The target is the cell fate regulator YmcA from Bacillaceae.

Target sequence: MSYSTEDILKQAEALADDMGNLDEIEHFHQLEAKLNENKKVQTYINQIKMKQKQAVNLQAYGKREAQQQMEKEIDEIQEKIDGIPVVQEFKESQVVTNHILQSITQNIQHTVFKDDEADK

Starting minibinder sequence: QPVDLPRRPLSSRRDAAAYLVEALAEAFRLSLGPFSRFPIERALYRVEFVGDRSGLDTLFRVR

Backbone model:
Amino acid sequence: MSYSTEDILKQAEALADDMGNLDEIEHFHQLEAKLNENKKVQTYINQIKMKQKQAVNLQAYGKREAQQQMEKEIDEIQEKIDGIPVVQEFKESQVVTNHILQSITQNIQHTVFKDDEADK
Amino acid sequence: QPVDLPRRPLSSRRDAAAYLVEALAEAFRLSLGPFSRFPIERALYRVEFVGDRSGLDTLFRVR
């Protein structure tokens, strides 16, 4: 017996669409929009990106002390961005969305396991 | 956005369930929006990726 990959893909897309209607997923999108509009967050992110690129270059040239100082500066900026309330809310929302997906995938796997036992 | 996963032969319920889980994870990642298009998601995810405890970290991985 074989299963249609096309039918499974359609089921997956329909389920993802249904999950997108959850209040928790709508909340995630609202927080994402707030992050994208927050100039302080965007400034810190751009600083981290620039310093990460510099750290890679310093590593490639064997400048370990300068690389380590650059990574320390990145950590300091990361602490500042993590202190911003909307960033904290977004991270919590990511945990919630991960838990929702994990719960659904575990239920799918658990259902298949029970069906195999019933067929015995 | 449609999920573009390689088709493969599925001859058992276990194979079908694994494909469904893979397809769902990809569809859900796409439905969360353009997050993968922001080169800056790594900065936001650095502190939240405690999650080497499940197979779900690939959903939010930025590479």

Every structure and every effect on binding described here is predicted by computation, not measured.

The first step puts valine in place of the binder's Ile40 and alanine in place of Leu44, both in its second helix, and computed binding stays about the same. Ile40 rests against target Ile45, while Leu44 only grazes a mostly hydrophobic patch. In the shifted pose, Val40 brushes target Gln94, Ala44 has no steady partner, and binder Pro39 leaves target Lys49. Neither larger side chain seems essential, and the starting design remains the running best.

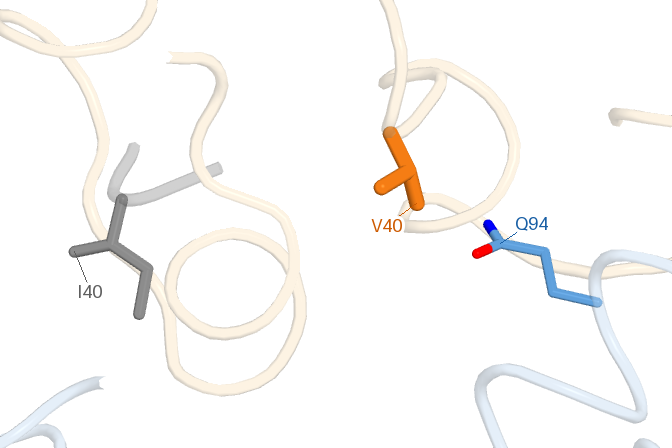
Valine in place of Ile40 near target Gln94, with the old binder laid onto the new pose, the old side chain gray, the new one orange and target residues blue. Each close-up shows one of several predicted models, with close polar atoms joined by dashes; the discussion ignores those that don't recur across predictions.

Glycine in place of Ser36, also in the second helix, is predicted to strengthen binding. The serine has no stable contact, and the glycine only skims target Phe28 as the pose shifts and binder Pro39 parts from target Lys49. Removing the side chain may let the helix settle differently, though the contacts alone do not explain the gain. Gly36 is carried forward.

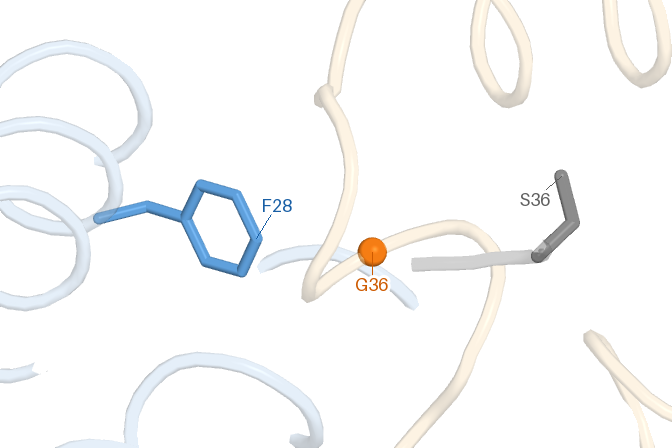
Glycine in place of Ser36 near target Phe28, with the old binder laid onto the new pose.

Tyrosine in place of the neighbouring Phe35 leaves computed binding essentially unchanged. Phenylalanine lies against target Glu32 and Phe90 and has a backbone hydrogen bond with target Gln94. Tyrosine retains only the Glu32 contact, so its added hydroxyl appears to bring no advantage. Phe35 stays.

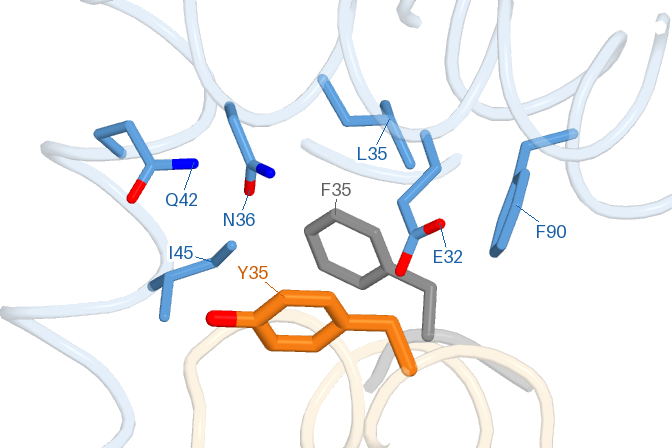
Tyrosine in place of Phe35, among target Glu32, Leu35, Asn36, Gln42, Ile45 and Phe90.

With histidine in place of Pro2 and isoleucine in place of Ser12, both in the binder's opening loop, computed binding goes down sharply. The original residues lightly touch target Glu13 and Tyr3, respectively. The variant cannot be placed reliably on the target, so there are no new contacts to interpret. Neither edit can be blamed alone, and both are dropped.

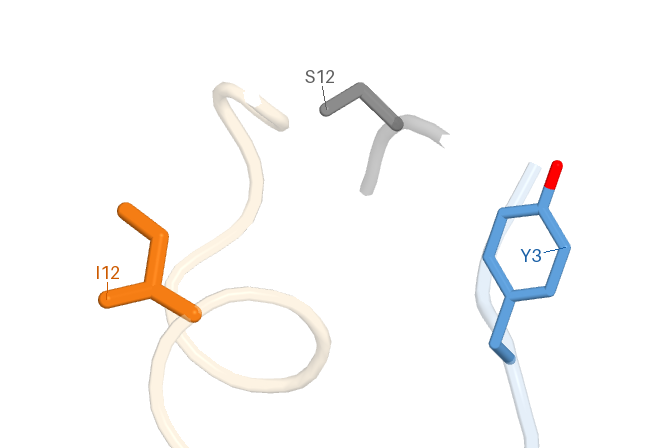
Isoleucine in place of Ser12 near target Tyr3, with the variant laid onto the earlier pose.

The next step puts phenylalanine in place of Leu20, in the first helix, and predicted binding holds about level. Leucine already fits against target Ile8, Ala12 and Ile108. The ring keeps these partners and also reaches Gln11 and Leu15. This largely hydrophobic site seems to accept either side chain without rewarding the wider contact, and the running best keeps leucine.

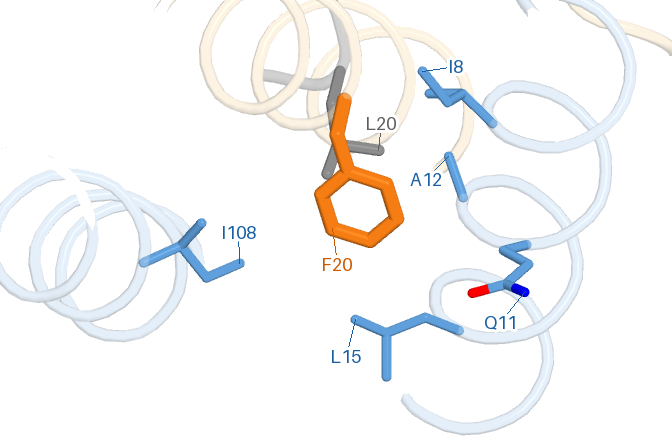
Phenylalanine in place of Leu20, with target Ile8, Gln11, Ala12, Leu15 and Ile108.

One helical turn along, phenylalanine in place of Ala23 is predicted to weaken binding greatly. Alanine sits just within reach of target Leu9 and Ala12, whereas the variant has no dependable pose. A plausible reading is that the gap between the helices has room for a methyl group but not a ring. Ala23 is retained.

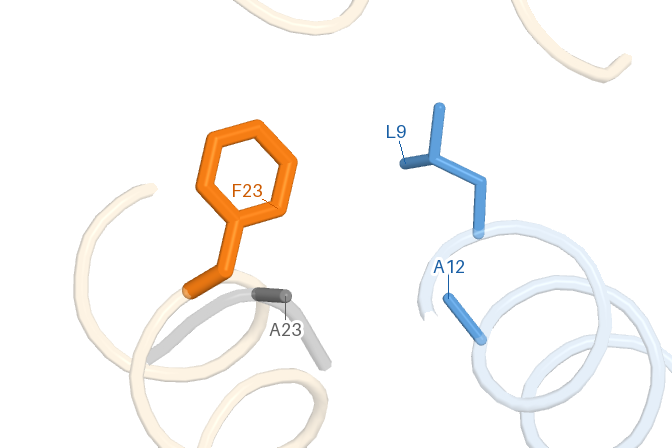
Phenylalanine in place of Ala23, beside target Leu9 and Ala12.

Valine in place of Pro39, in the second helix, comes together with asparagine in place of Thr58, in the closing loop, and computed binding goes up by a large margin. Thr58 has no steady partner, but Asn58 lies against target Gln94 and forms a backbone hydrogen bond with it. Val39, like the proline, grazes Gln94, and it also brushes target Phe90.

The pose shifts too: binder Gly33 gains a backbone hydrogen bond with target Glu32 and binder Pro34 meets target Asn36, while some contacts lapse, including that of binder Phe28 with target Leu101. Removing proline may ease the helix, and asparagine may secure the loop, but their contributions cannot be separated. Both edits enter the running best.

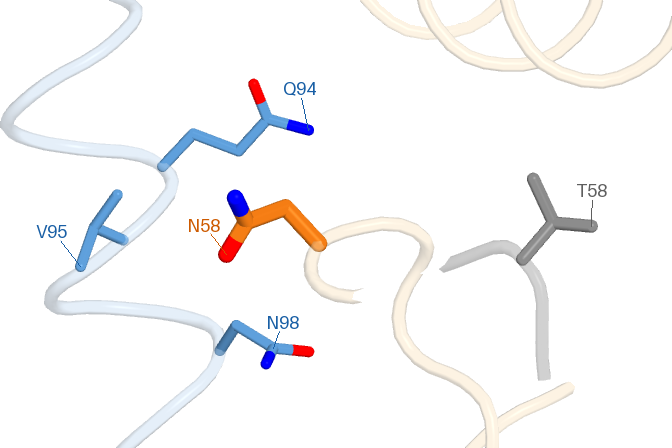
Asparagine in place of Thr58 near target Gln94, Val95 and Asn98, with the old binder laid onto the new pose.

Tryptophan in place of Gly36 sends computed binding steeply down. In the running best, the glycine now has a backbone hydrogen bond with target Glu32. Tryptophan loses it and merely skims target Phe28 and Glu32, while binder Pro34 and Phe35 let go of target Asn36. Despite gains elsewhere, the bulky ring probably prevents this end of the helix from approaching closely. Glycine stays.

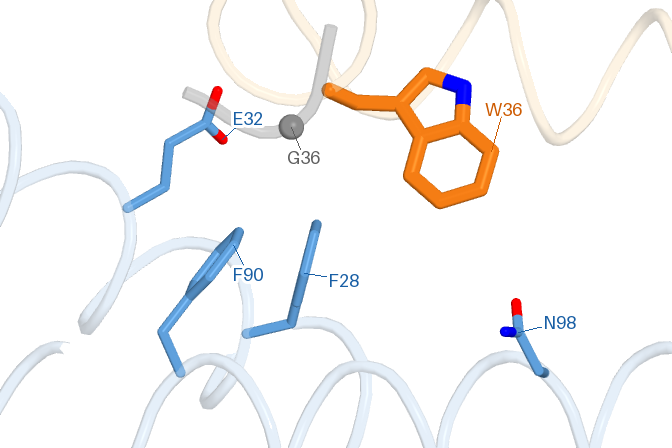
Tryptophan in place of Gly36, with target Phe28, Glu32, Phe90 and Asn98.

Aspartate in place of Phe49, farther along the second helix, is predicted to weaken binding severely. The ring covers target Val56 and Gln59, whereas aspartate finds no lasting contact, and the salt bridge from binder Arg46 to target Asp75 also disappears. A short, charged side chain is presumably a poor substitute for that broad nonpolar surface, and the edit is discarded.

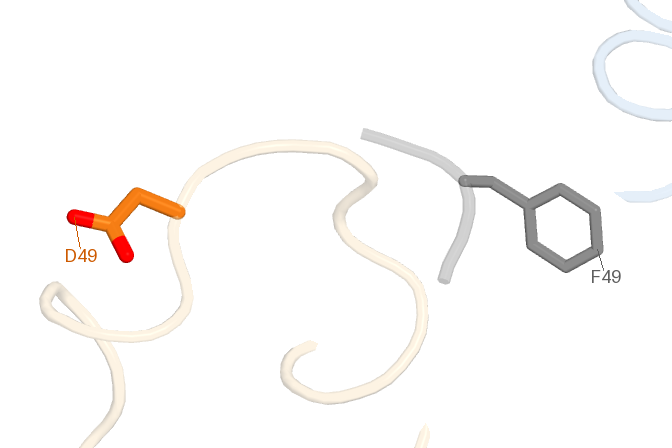
Aspartate in place of Phe49, with the old binder laid onto the new pose and no target residue close enough to draw.

With aspartate in place of Arg42, in the same helix, computed binding goes far down. Arginine hydrogen-bonds to target Gln52 and Gln78 and forms a salt bridge with Asp75. Aspartate holds none of these, and binder Phe35 loses target Ile81 and Val87. The new side chain is probably too short for the glutamines and may be repelled by Asp75. Arg42 remains.

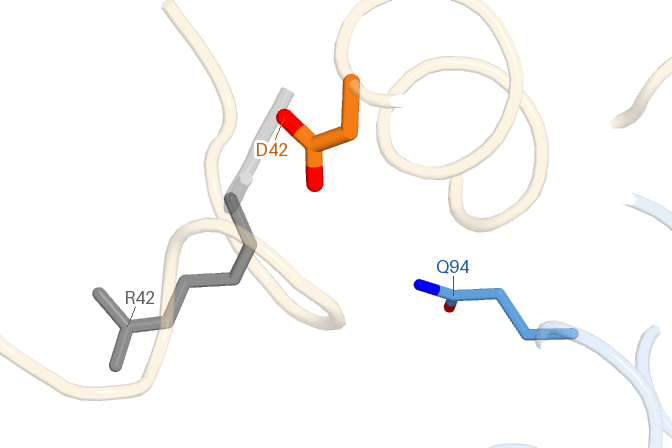
Aspartate in place of Arg42, with target Gln94 drawn and the old binder laid onto the new pose.

Methionine in place of Arg14, in the first helix, and threonine in place of Pro34, at the start of the second, are together predicted to weaken binding. Arg14 lies against target Val112 and Phe113 and pairs with the charge of Asp116. Methionine touches Val112 and Asp116 but cannot form a salt bridge. Thr34 has only a glancing contact with target Asn36, where proline sits firmly, and binder Asn58 loses target Gln94. Either edit could be responsible, and neither is kept.

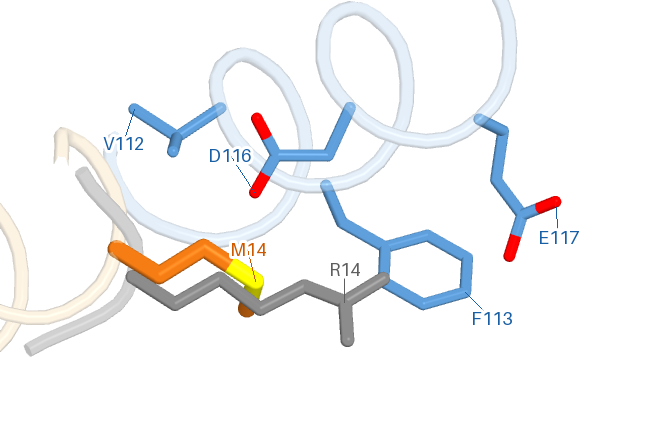
Methionine in place of Arg14, with target Val112, Phe113, Asp116 and Glu117.

Another step puts threonine in place of Ala27, in the first helix, and arginine in place of Tyr45, in the second, and computed binding goes down heavily. Threonine presses on target Glu13 and Ala16, which alanine only brushes. Arginine keeps tyrosine's contact with target Gln52 and trades a hydrogen bond with Glu71 for a salt bridge. However, binder Val3 loses target Glu13 and binder Phe49 loses target Val56. The local gains may come at the expense of the wider fit, and the pair is set aside.

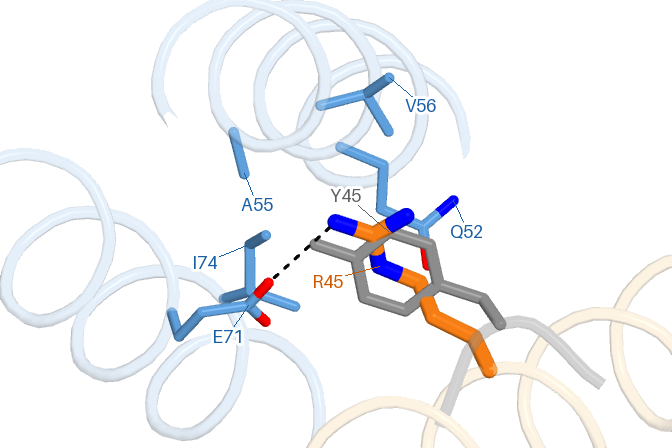
Arginine in place of Tyr45, with target Gln52, Ala55, Val56, Glu71 and Ile74.

Alanine in place of Val21, in the first helix, is predicted to strengthen binding. Valine contacts target Thr105, Ile108 and Gln109, and alanine gives up only Ile108. Meanwhile binder Ala17, Leu24 and Phe28 gain contacts with target Gln109, Ile104 and His29, respectively. The smaller side chain seems to let the whole helix lie more snugly, and Ala21 joins the running best.

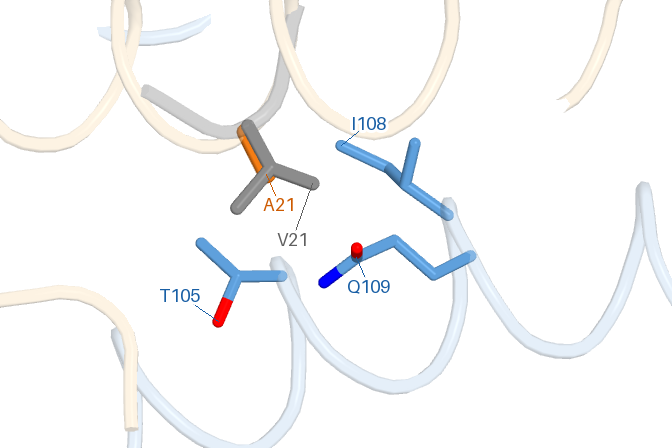
Alanine in place of Val21, with target Thr105, Ile108 and Gln109.

Aspartate in place of Phe60, in the closing loop, brings computed binding down sharply. Phenylalanine nestles among target Phe28, Gln94, Thr97, Asn98 and Leu101, with a backbone hydrogen bond to Asn98. Aspartate makes no steady contact, and binder Asp57 loses its own backbone bond with Asn98. The ring likely anchors the loop at a site where burying a charge would be costly. Phe60 stays.

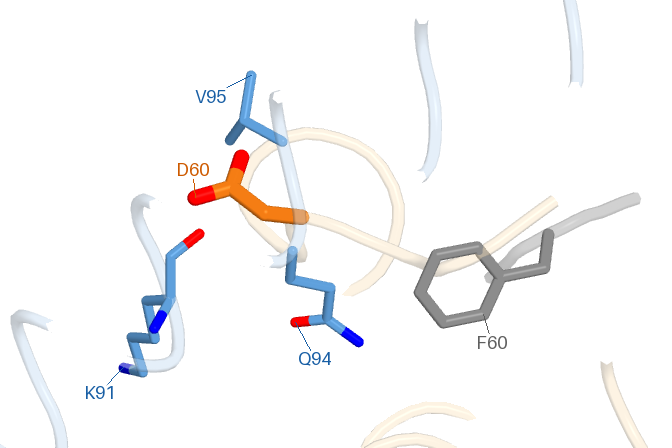
Aspartate in place of Phe60 near target Lys91, Gln94 and Val95, with the old binder laid onto the new pose.

Glutamine in place of Ala21, combined with leucine in place of Phe60, is predicted to weaken binding greatly. Glutamine keeps alanine's partners and adds a hydrogen bond to the backbone of target Thr105, but binder Leu24 and Phe28 lose target Ile104 and His29. Leucine preserves only target Thr97 and Leu101 of the ring's partners. Renewed bulk at position 21, a poorer fit at position 60, or both could account for the result, and neither edit is adopted.

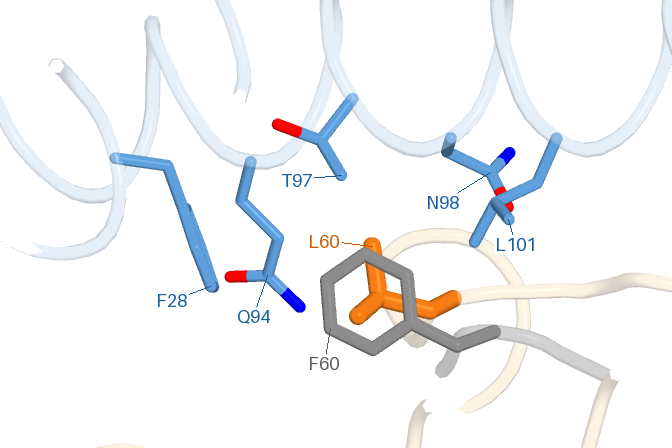
Leucine in place of Phe60, with target Phe28, Gln94, Thr97, Asn98 and Leu101.

With isoleucine in place of Arg42, computed binding goes down steeply. Arginine's hydrogen bonds with target Gln52 and Gln78 give way to faint contacts with those residues and with target Ile48 and Ile74. Since neutral isoleucine fares badly, as aspartate does, charge repulsion is unlikely to be the whole explanation: the site appears to need a long hydrogen-bond donor. The running best is unchanged.

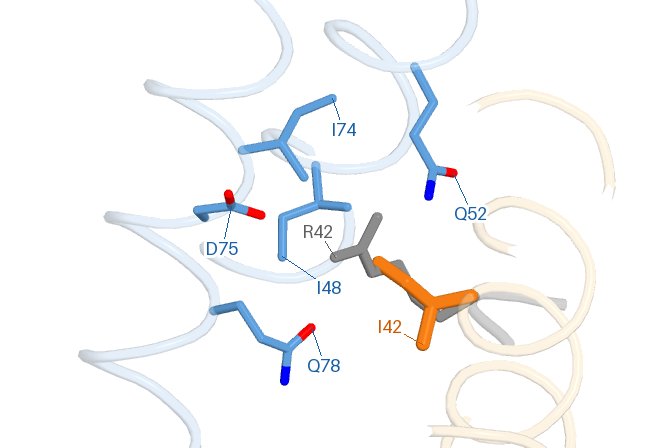
Isoleucine in place of Arg42, with target Ile48, Gln52, Ile74, Asp75 and Gln78.

The best design overall carries alanine in place of Val21, glycine in place of Ser36, valine in place of Pro39 and asparagine in place of Thr58. Its interface is modelled with confidence, and its predicted binding is far stronger than that of the starting design.

Final sequence: QPVDLPRRPLSSRRDAAAYLAEALAEAFRLSLGPFGRFVIERALYRVEFVGDRSGLDNLFRVR

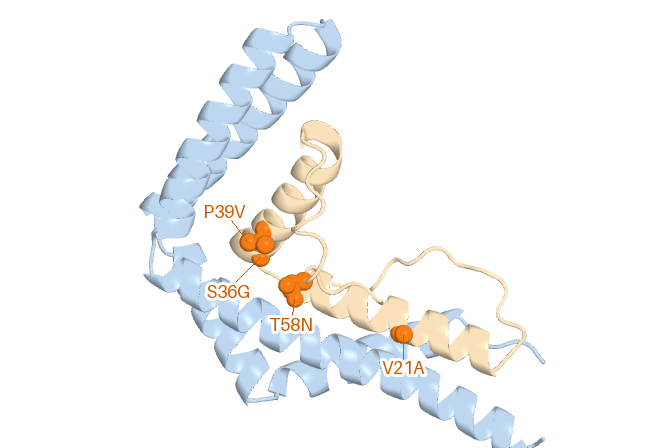
The final complex, with the target pale blue, the binder pale orange and the side chains that differ from the start as orange spheres.

Against this target, the predictions favor a first helix that combines hydrophobic packing at Tyr19, Leu20, Leu24 and Phe28 with small side chains at positions 21 and 23. Binder Arg13 and Arg14 add positive charges that meet target Asp116. In the second helix, they favor glycine at position 36, aromatic surfaces at Phe35 and Phe49, and arginine at position 42 to reach target Gln52 and Gln78. In the closing loop, they favor the ring of Phe60 beside target Thr97 and Leu101. Binder Val39 and Asn58 are supported as a pair, and Tyr45 is replaced only alongside another edit, so their individual worth remains uncertain.

The predictions disfavor large rings at binder positions 23 and 36, aspartate at positions 42, 49 and 60, and a short hydrophobic side chain at position 42. They also caution against judging an edit by its own new contacts, because a smaller residue can serve better when its neighbours then fit the target more closely.